The starting design is a nanobody modelled against 2-C-methyl-D-erythritol 2,4-cyclodiphosphate synthase from Nostoc sp.

Target: MTMSIRIGNGYDIHRLVSDRALILGGVHIPHELGLLGHSDADVLTHAIMDAMLGALSLGDIGHYFPPTDPQWAGADSLVLLSQVNELIRTQGWRIGNIDSVVVAERPKLKPHIKTMRDKLADILQLEPNQIGVKATTNEKLGPVGREEGICAYAVVLLVSSDEIS

Starting nanobody: QVQLVESGGGLVQPGGSLRLSCAASGFGISDYFMIWVRQAPGKGPEWIAYITKSGKIYRDDSTKGRFTISRDNAKNTLYLQMTSLKPEDTALYYCARLTILPYIEMYRGPGTQVTVSS

A model of the two together, with the target as the first chain:
């Protein structure tokens, strides 16, 4: 049996602003500020999508869901994630696992991690133990440390669906 | 011809219920991701519920279980059951079909107006 694998990574950052909801991993998190973007600006979900696309050299989410296209305005990033998952499956690949980190000073994300992980696993049709979600601060350093934005990193392992057993 | 036609909107009192319908023609509704979107005056669109090809449903947290998407494949019709309606639910509601291959496209219907008011 021969397995083909690919690895991809993604990074995204969005500015914190007033009068926007804070959405991370599909979860609305109570906070006085939210993330600025054309979609719901879910930086964690965006990083995961970029990792999936990157693993297959298919570009980034901006090629598929351009921020200048009004049809994607207000888009739910979990729906977009499901479409990227469908795309990788049509290319003959499936997710082996994902690991990720969200970097934010505030709010504290620990109470929300399980819900984020469960929602991501559900939309991707994975078991929760295939998706790691971690949170940390930037130790008050740089733009994230000054609470100007929140960023996320993700790594995805893809496994070929066209295996000969 | 691909067509989506929404119906079932109207004026309703706060706390009331409505069922919206989206009749599809020119394609099989179970062959695509189908979504419900709403747009209030002066606000951006909100993607509120969707159903996958296999029939799995998802909904936005903002409606907190008050809205339920469903479909009837024999009638080729998508539904949105709305309960406990609030004035902030006032919007144009439309359904849409999502595709990613050969290119990304959202095809939407003209929508049906829901107005929640005393």
């Amino acid at each position: 049996m021969t397995m083909s694998i690919r690895i991809g990574n993604g990074y995204d950052i969005h500015r914190l602003v007033s009068d926007r909801a804070l959405i991370l991993g599909g979860v609305h998190i109570p906070h006085e500020l939210g993330l600025l973007g054309h979609s719901d600006a879910d930086v964690l979900t965006h990083a995961i999508m970029d990792a999936m696309l990157g693993a297959l050299s298919l570009g980034d989410i901006g090629h598929y869901f351009p921020p200048t296209d009004p049809q994607w305005a207000g888009a739910d990033s979990l729906v977009l994630l499901s479409q990227v998952n469908e795309l990788i499956r049509t290319q003959g690949w499936r997710i082996g696992n994902i690991d990720s980190v969200v970097v934010a000073e505030r709010p504290k994300l620990k109470p929300h991690i399980k819900t984020m992980r469960d929602k991501l696993a559900d939309i991707l049709q994975l078991e929760p133990n295939q998706i790691g979600v971690k949170a940390t601060t930037n130790e008050k350093l740089g733009p994230v440390g000054r609470e100007e934005g929140i960023c996320a990193y993700a790594v995805v392992l893809l496994v070929s669906s066209d295996e000969i057993s | 011809q691909v067509q989506l036609v929404e119906s079932g909107g109207g004026l309703v009192q706060p706390g009331g219920s409505l069922r919206l319908s989206c009749a599809a023609s020119g394609f099989g509704i179970s062959d695509y991701f189908m979504i419900w979107v709403r747009q209030a005056p002066g606000k951006g669109p909100e993607w509120i519920a969707y159903i996958t090809k296999s029939g799995k449903i998802y909904r936005d947290d903002s409606t907190k279980g008050r809205f339920t998407i469903s479909r009837d494949n024999a009638k080729n019709t998508l539904y949105l059951q709305m309960t406990s309606l609030k004035p902030e639910d006032t919007a144009l509601y439309y359904c849409a079909r999502l595709t990613i291959l050969p290119y990304i496209e959202m095809y939407r219907g003209p929508g049906t107006q829901v107005t929640v008011s005393s």

Numbering is sequential along each chain, not by an antibody scheme. The binder sits on a mostly helical surface, with its framework Trp47 against target Trp72, Ala75, Asp76, Val79 and Leu80. Its CDR2 forms salt bridges with target Glu86 and Asp122, while CDR3 covers target Tyr64, Phe65, Trp72, Gln83 and Leu87.

All structures and outcomes here come from computation, and none from an assay. Each design is built on the best so far, which I call the reference.

## Design 1

Phe33 goes to Leu, Thr99 to Glu, Ile100 to Leu and Glu105 to Gln. Phe33 rests on target Ser82, and Ile100 on target Gln83 and Leu87; the other two hardly engage.

My read is probably no real difference in predicted affinity. Leu33 shifts to target Val79 and Leu100 to target Glu86 and Leu87, which looks like an even trade. Nothing is kept.

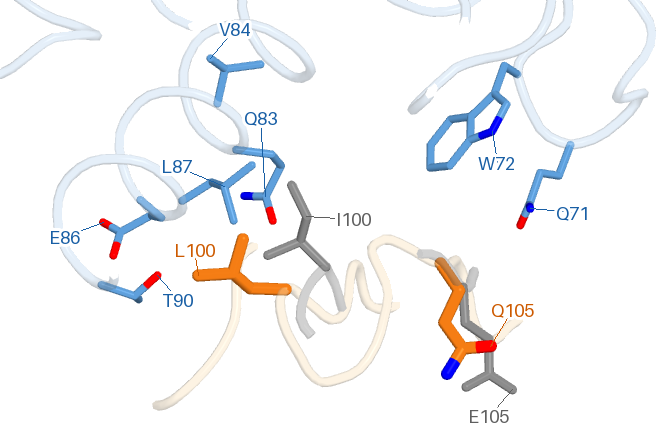
Ile100 to Leu and Glu105 to Gln near target Gln71, Gln83 and Leu87, with old side chains gray, new ones orange and target residues blue. Here and below, any dashes link polar atoms that lie close in one sampled model; the text counts only contacts that most of the models share.

## Design 2

Lys56, salt-bridged to target Asp122, goes to Arg, and Leu101, grazing target Thr90, goes to Gly.

Compared with the reference, predicted affinity is about unchanged. Arg56 keeps the bridge, hydrogen-bonds to the target Asp122 backbone and reaches target Gln125, but contacts lost elsewhere may offset that. The reference stays.

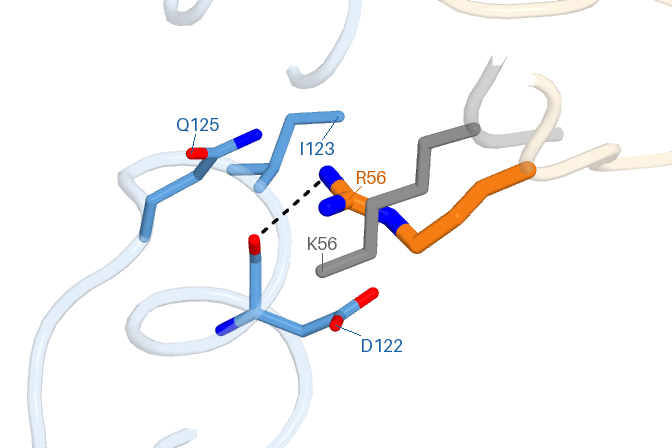
Lys56 to Arg beside target Asp122, Ile123 and Gln125.

## Design 3

This pairs Phe33 to Leu with Leu101 to Gly, replacing side chains that lean on target Ser82 and brush target Thr90, respectively.

The pair leaves the modelled hold tighter, and this becomes the reference. Leu33 meets target Val79, binder Tyr103 gains target His63, and binder Ile104 trades target Trp72 for Gln83. Glycine may let CDR3 settle differently, but neither swap is tested alone.

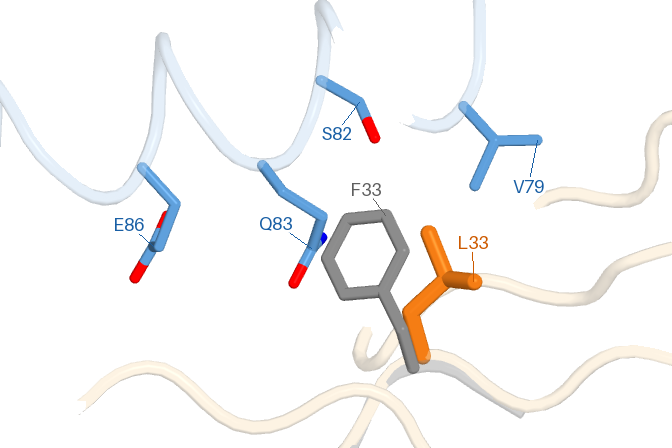
Phe33 to Leu near target Val79 and Ser82.

## Design 4

The swaps are Lys56 to Arg, Tyr58 to Phe, Ile100 to Leu and Gly101 to Thr. Lys56 and Tyr58 both bond to target Asp122, Ile100 covers target Gln83, Glu86 and Leu87, and Gly101 skims that same leucine.

I read the prediction as a probable loss in affinity. Phe58 cannot make the hydroxyl's hydrogen bond, Leu100 leaves target Leu87, and Thr101 finds no lasting partner. Any of these could contribute.

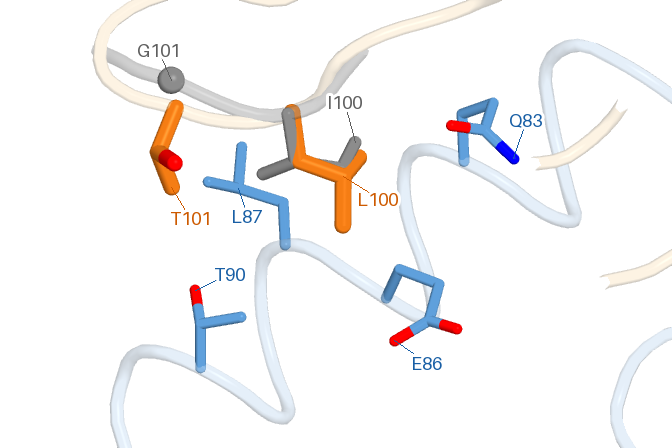
Ile100 to Leu and Gly101 to Thr near target Gln83, Glu86 and Leu87.

## Design 5

Lys56 to Arg comes with Ile104 to Leu. The lysine pairs with target Asp122, and the isoleucine lies against target Phe65, Gln83 and Val84.

Against the reference, computed affinity shows no real change. Leu104 makes a backbone hydrogen bond with target Tyr64, while binder Tyr103 loses target His63, so gains and losses may cancel. Neither swap is kept.

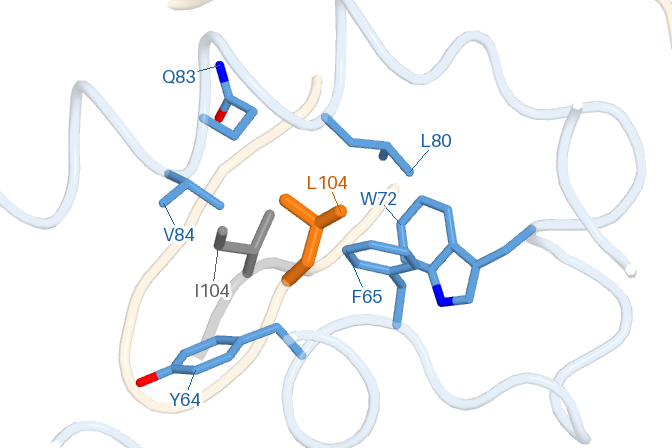
Ile104 to Leu among target Tyr64, Phe65, Trp72 and Gln83.

## Design 6

Here Tyr50 goes to Leu, Lys56 to Glu, Ile104 to Met and Met106 to Tyr. In that order, the old residues contact target Val79 and Ile123; Asp122; Phe65, Gln83 and Val84; and Gln71 and Trp72.

The predicted hold is far looser. The binder cannot be placed reliably, so there are no new contacts to interpret. Repulsion between Glu56 and target Asp122 is plausible, but the other swaps are suspects too.

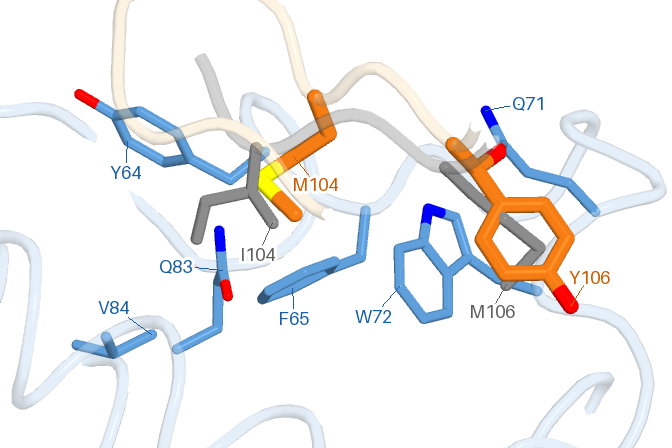
Ile104 to Met and Met106 to Tyr, with target Phe65, Gln71 and Trp72.

## Design 7

Lys56 goes to Arg and Tyr58 to Phe. Lys56 bridges to target Asp122, while Tyr58 hydrogen-bonds to it and also rests on target Ile123.

My read is a probable drop in predicted affinity. Phe58 keeps the ring contacts but loses the hydrogen bond. Since designs 2 and 5 tolerate Arg56, I suspect the missing hydroxyl matters in this background, though CDR3 contacts also shift.

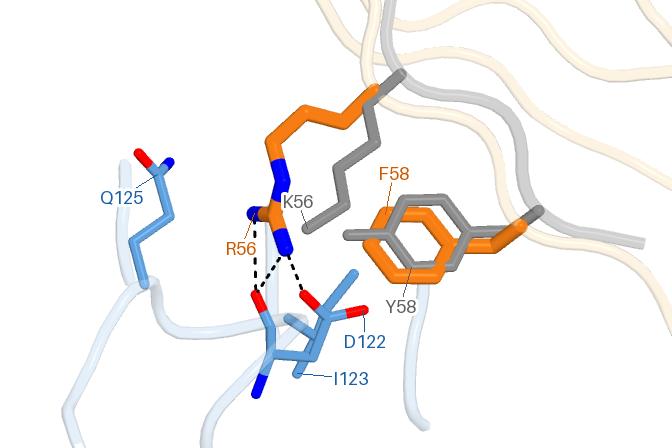
Tyr58 to Phe and Lys56 to Arg beside target Asp122, Ile123 and Gln125.

## Design 8

Gly28, which has no stable contact, goes to Thr. Ile100, lying on target Gln83, Glu86 and Leu87, goes to Leu.

Relative to the reference, this binder shows a slight loss of computed affinity. Thr28 stays unengaged, and Leu100 slides from target Gln83 toward Thr90. Isoleucine's branching may fit this helix better, although losing a flexible glycine could also matter.

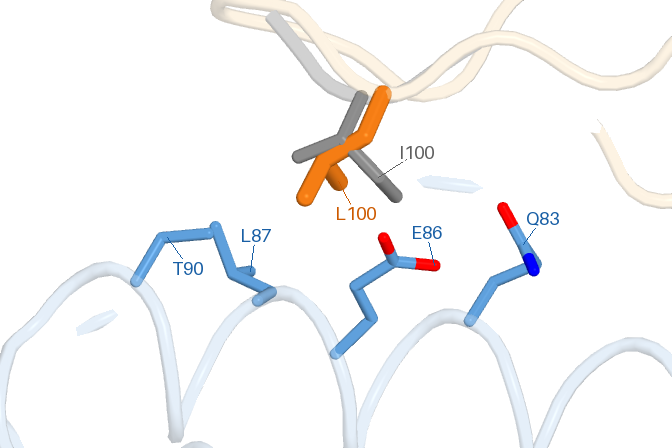
Ile100 to Leu along target Gln83, Glu86, Leu87 and Thr90.

## Design 9

Gly101 goes to Val and Met106 to Leu. The glycine just reaches target Leu87, and the methionine lies across target Gln71 and Trp72.

These swaps loosen the modelled hold. Leu106 keeps both partners and Val101 grazes target Thr90, but binder Tyr103 and Ile104 lose target His63 and Gln83, respectively. A branched residue at 101 may restrict the loop's shape.

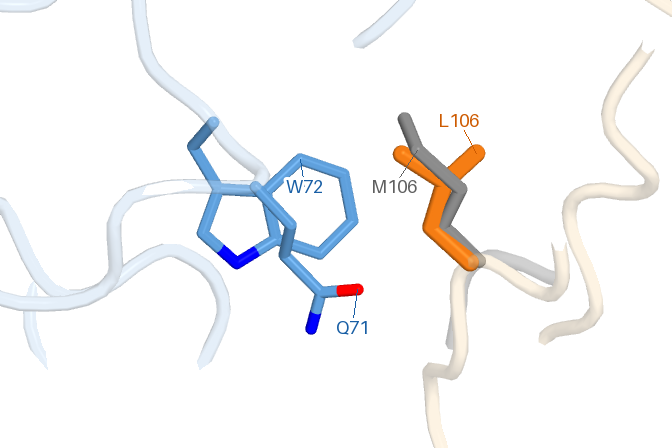
Met106 to Leu against target Gln71 and Trp72.

## Design 10

Tyr58, on target Asp122 and Ile123, goes to Val. Met106, on target Gln71 and Trp72, goes to His.

The prediction reads as a likely loss in affinity. His106 adds a hydrogen bond to target Gln71, but Val58 has no consistent contact. Valine is probably too short to replace the ring, and here the gains elsewhere seem not to compensate.

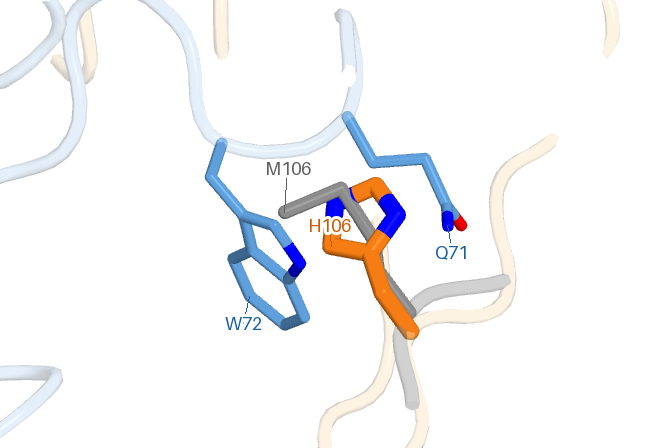
Met106 to His against target Gln71 and Trp72.

## Design 11

This combines Lys56 to Arg, Ile100 to Leu, Tyr103 to Arg and Ile104 to Leu. Lys56 pairs with target Asp122, Tyr103 rests on target His63, and both isoleucines touch the patch around target Gln83.

Predicted affinity falls below that of the reference. Arg103 only brushes target Tyr64, Leu100 gives up target Glu86, and Leu104 exchanges target Val84 for Trp72. Poorer CDR3 packing may outweigh Arg56's added hydrogen bond.

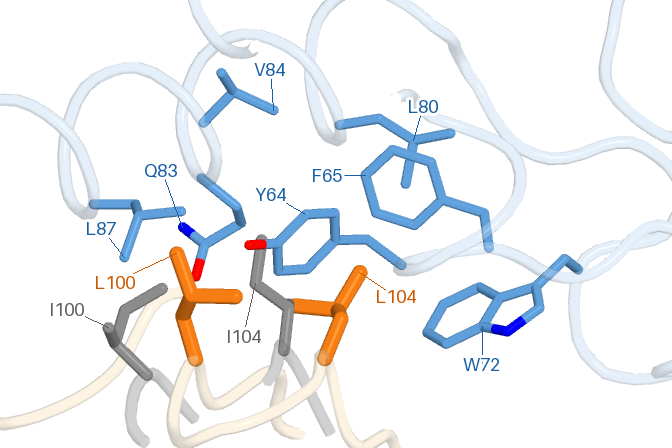
Ile104 to Leu and Ile100 to Leu near target Phe65, Trp72, Gln83 and Leu87.

## Design 12

Ile100 and Ile104 both go to Leu. The first covers target Gln83, Glu86 and Leu87, and the second target Phe65, Gln83 and Val84.

The computed hold comes out looser. Both leucines remain well packed and reach target Tyr64, while binder Tyr103 loses target His63. The contacts don't clearly explain the loss, though Leu100 recurs in several weaker designs.

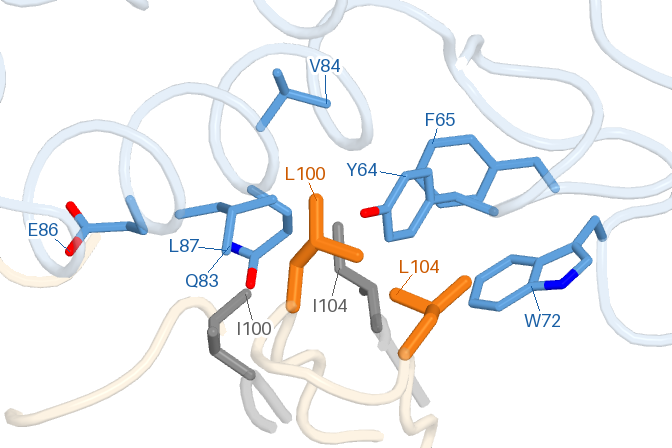
Ile100 to Leu and Ile104 to Leu among target Tyr64, Phe65, Gln83 and Leu87.

## Design 13

The swaps are Lys56 to Arg, Pro102 to Glu, Tyr103 to Arg and Ile104 to Leu. Lys56 bridges to target Asp122, Pro102 skims target Tyr64, Tyr103 meets target His63, and Ile104 sits on target Phe65, Gln83 and Val84.

My read is a probable gain in predicted affinity, and all four enter the reference. The Glu102 backbone hydrogen-bonds to target His63, and Leu104 pairs backbone to backbone with target Tyr64. Removing proline may free the loop to make these bonds. Design 11 shares three of the swaps but also carries Leu100, so it cannot isolate position 102.

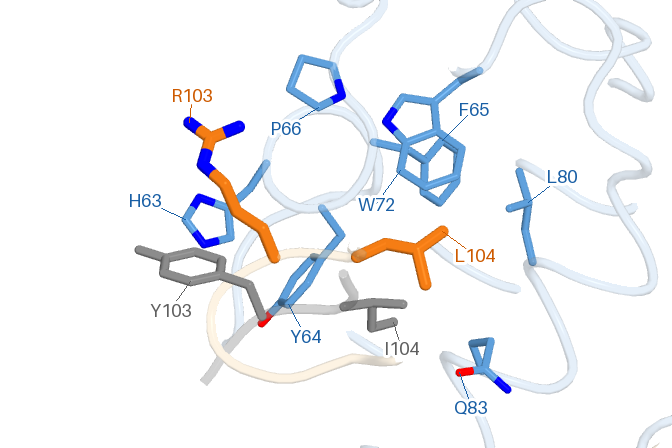
Ile104 to Leu and Tyr103 to Arg near target His63, Tyr64, Phe65 and Trp72.

## Design 14

Tyr58, hydrogen-bonded to target Asp122, goes to Phe. Glu102, whose backbone bonds to target His63, goes to Asp.

Next to the new reference, expected affinity is much the same, and neither swap is kept. Asp102 preserves the backbone bond, which presumably needs no particular side-chain length. Phe58 loses its hydrogen bond, so the hydroxyl appears dispensable in this background.

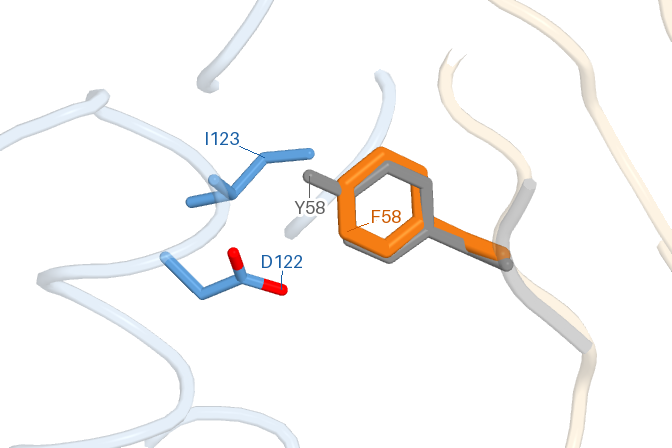
Tyr58 to Phe beside target Asp122 and Ile123.

## Design 15

Arg56 goes to Lys, Tyr58 to Asn, Arg103 to Ser and Leu104 to Val. The first two engage target Asp122, Arg103 lightly touches target His63, Tyr64 and Pro66, and Leu104 bonds to the target Tyr64 backbone.

The modelled hold stays about as it was, as does the reference. Asn58 and Ser103 disengage, and the backbone bonds to target His63 and Tyr64 disappear. New packing by binder Ile35, Trp47 and Met106 may compensate, but the contacts explain this poorly.

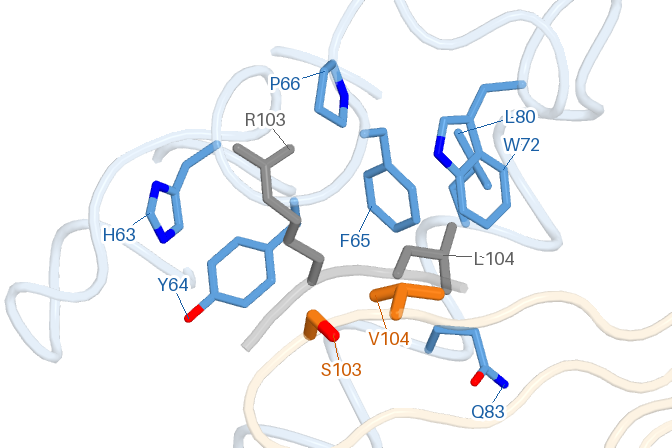
Leu104 to Val and Arg103 to Ser near target His63, Tyr64, Phe65 and Trp72.

## Design 16

Ser54, with no regular partner, goes to Asp. Thr99, just touching target Gln83, goes to Gln.

I read this as a probable gain in predicted affinity, and both swaps are kept. Asp54 hydrogen-bonds to target Gln125, Gln99 remains marginal, and binder Arg56 loses its salt bridge. A carboxylate accepting a bond from glutamine is the likelier explanation, though the swaps are not separated.

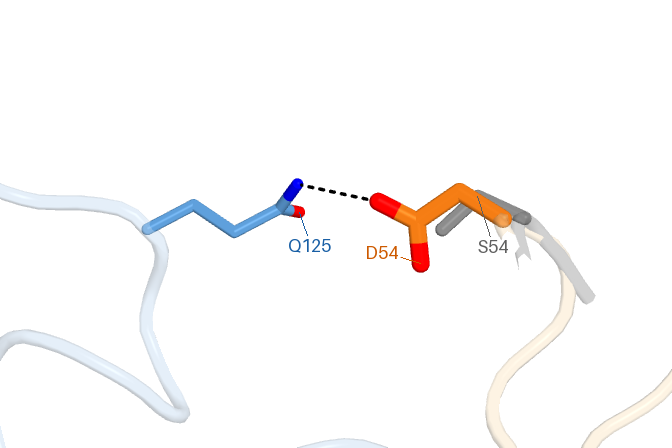
Ser54 to Asp beside target Gln125.

## What the target wants

Design 16 is the best overall, with a confidently modelled interface and far better predicted binding than the start. It carries Leu33, Asp54, Arg56, Gln99, Gly101, Glu102, Arg103 and Leu104.

Final nanobody: QVQLVESGGGLVQPGGSLRLSCAASGFGISDYLMIWVRQAPGKGPEWIAYITKDGRIYRDDSTKGRFTISRDNAKNTLYLQMTSLKPEDTALYYCARLQIGERLEMYRGPGTQVTVSS

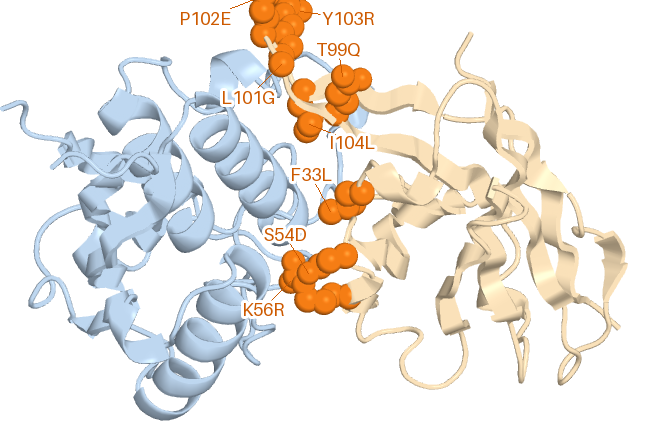
The final complex, with the target pale blue, the binder pale orange and side chains that differ from the start as orange spheres.

The predictions favor a hydrophobic centre. Binder Leu33, Trp47 and Tyr50 gather around target Val79, while binder Leu98, Ile100, Leu104 and Met106 cover the patch formed by target Tyr64, Phe65, Trp72, Gln83 and Leu87. Trp47 and Leu98 are never varied, so their importance is inferred from contacts alone.

At the edge, the favored binder is polar: Lys53 faces target Glu86, Asp54 faces target Gln125, and Arg or Lys at 56 faces target Asp122. Tyr58 is the safer choice beside them, though it seems replaceable after the changes of design 13. In CDR3, the best designs have glycine at 101, an acidic residue in place of proline at 102 and an aliphatic side chain at 104.

The predictions argue for avoiding leucine at binder position 100, branched residues at 101 and a negative charge at 56. Each warning comes from combined swaps, so check it in your own background.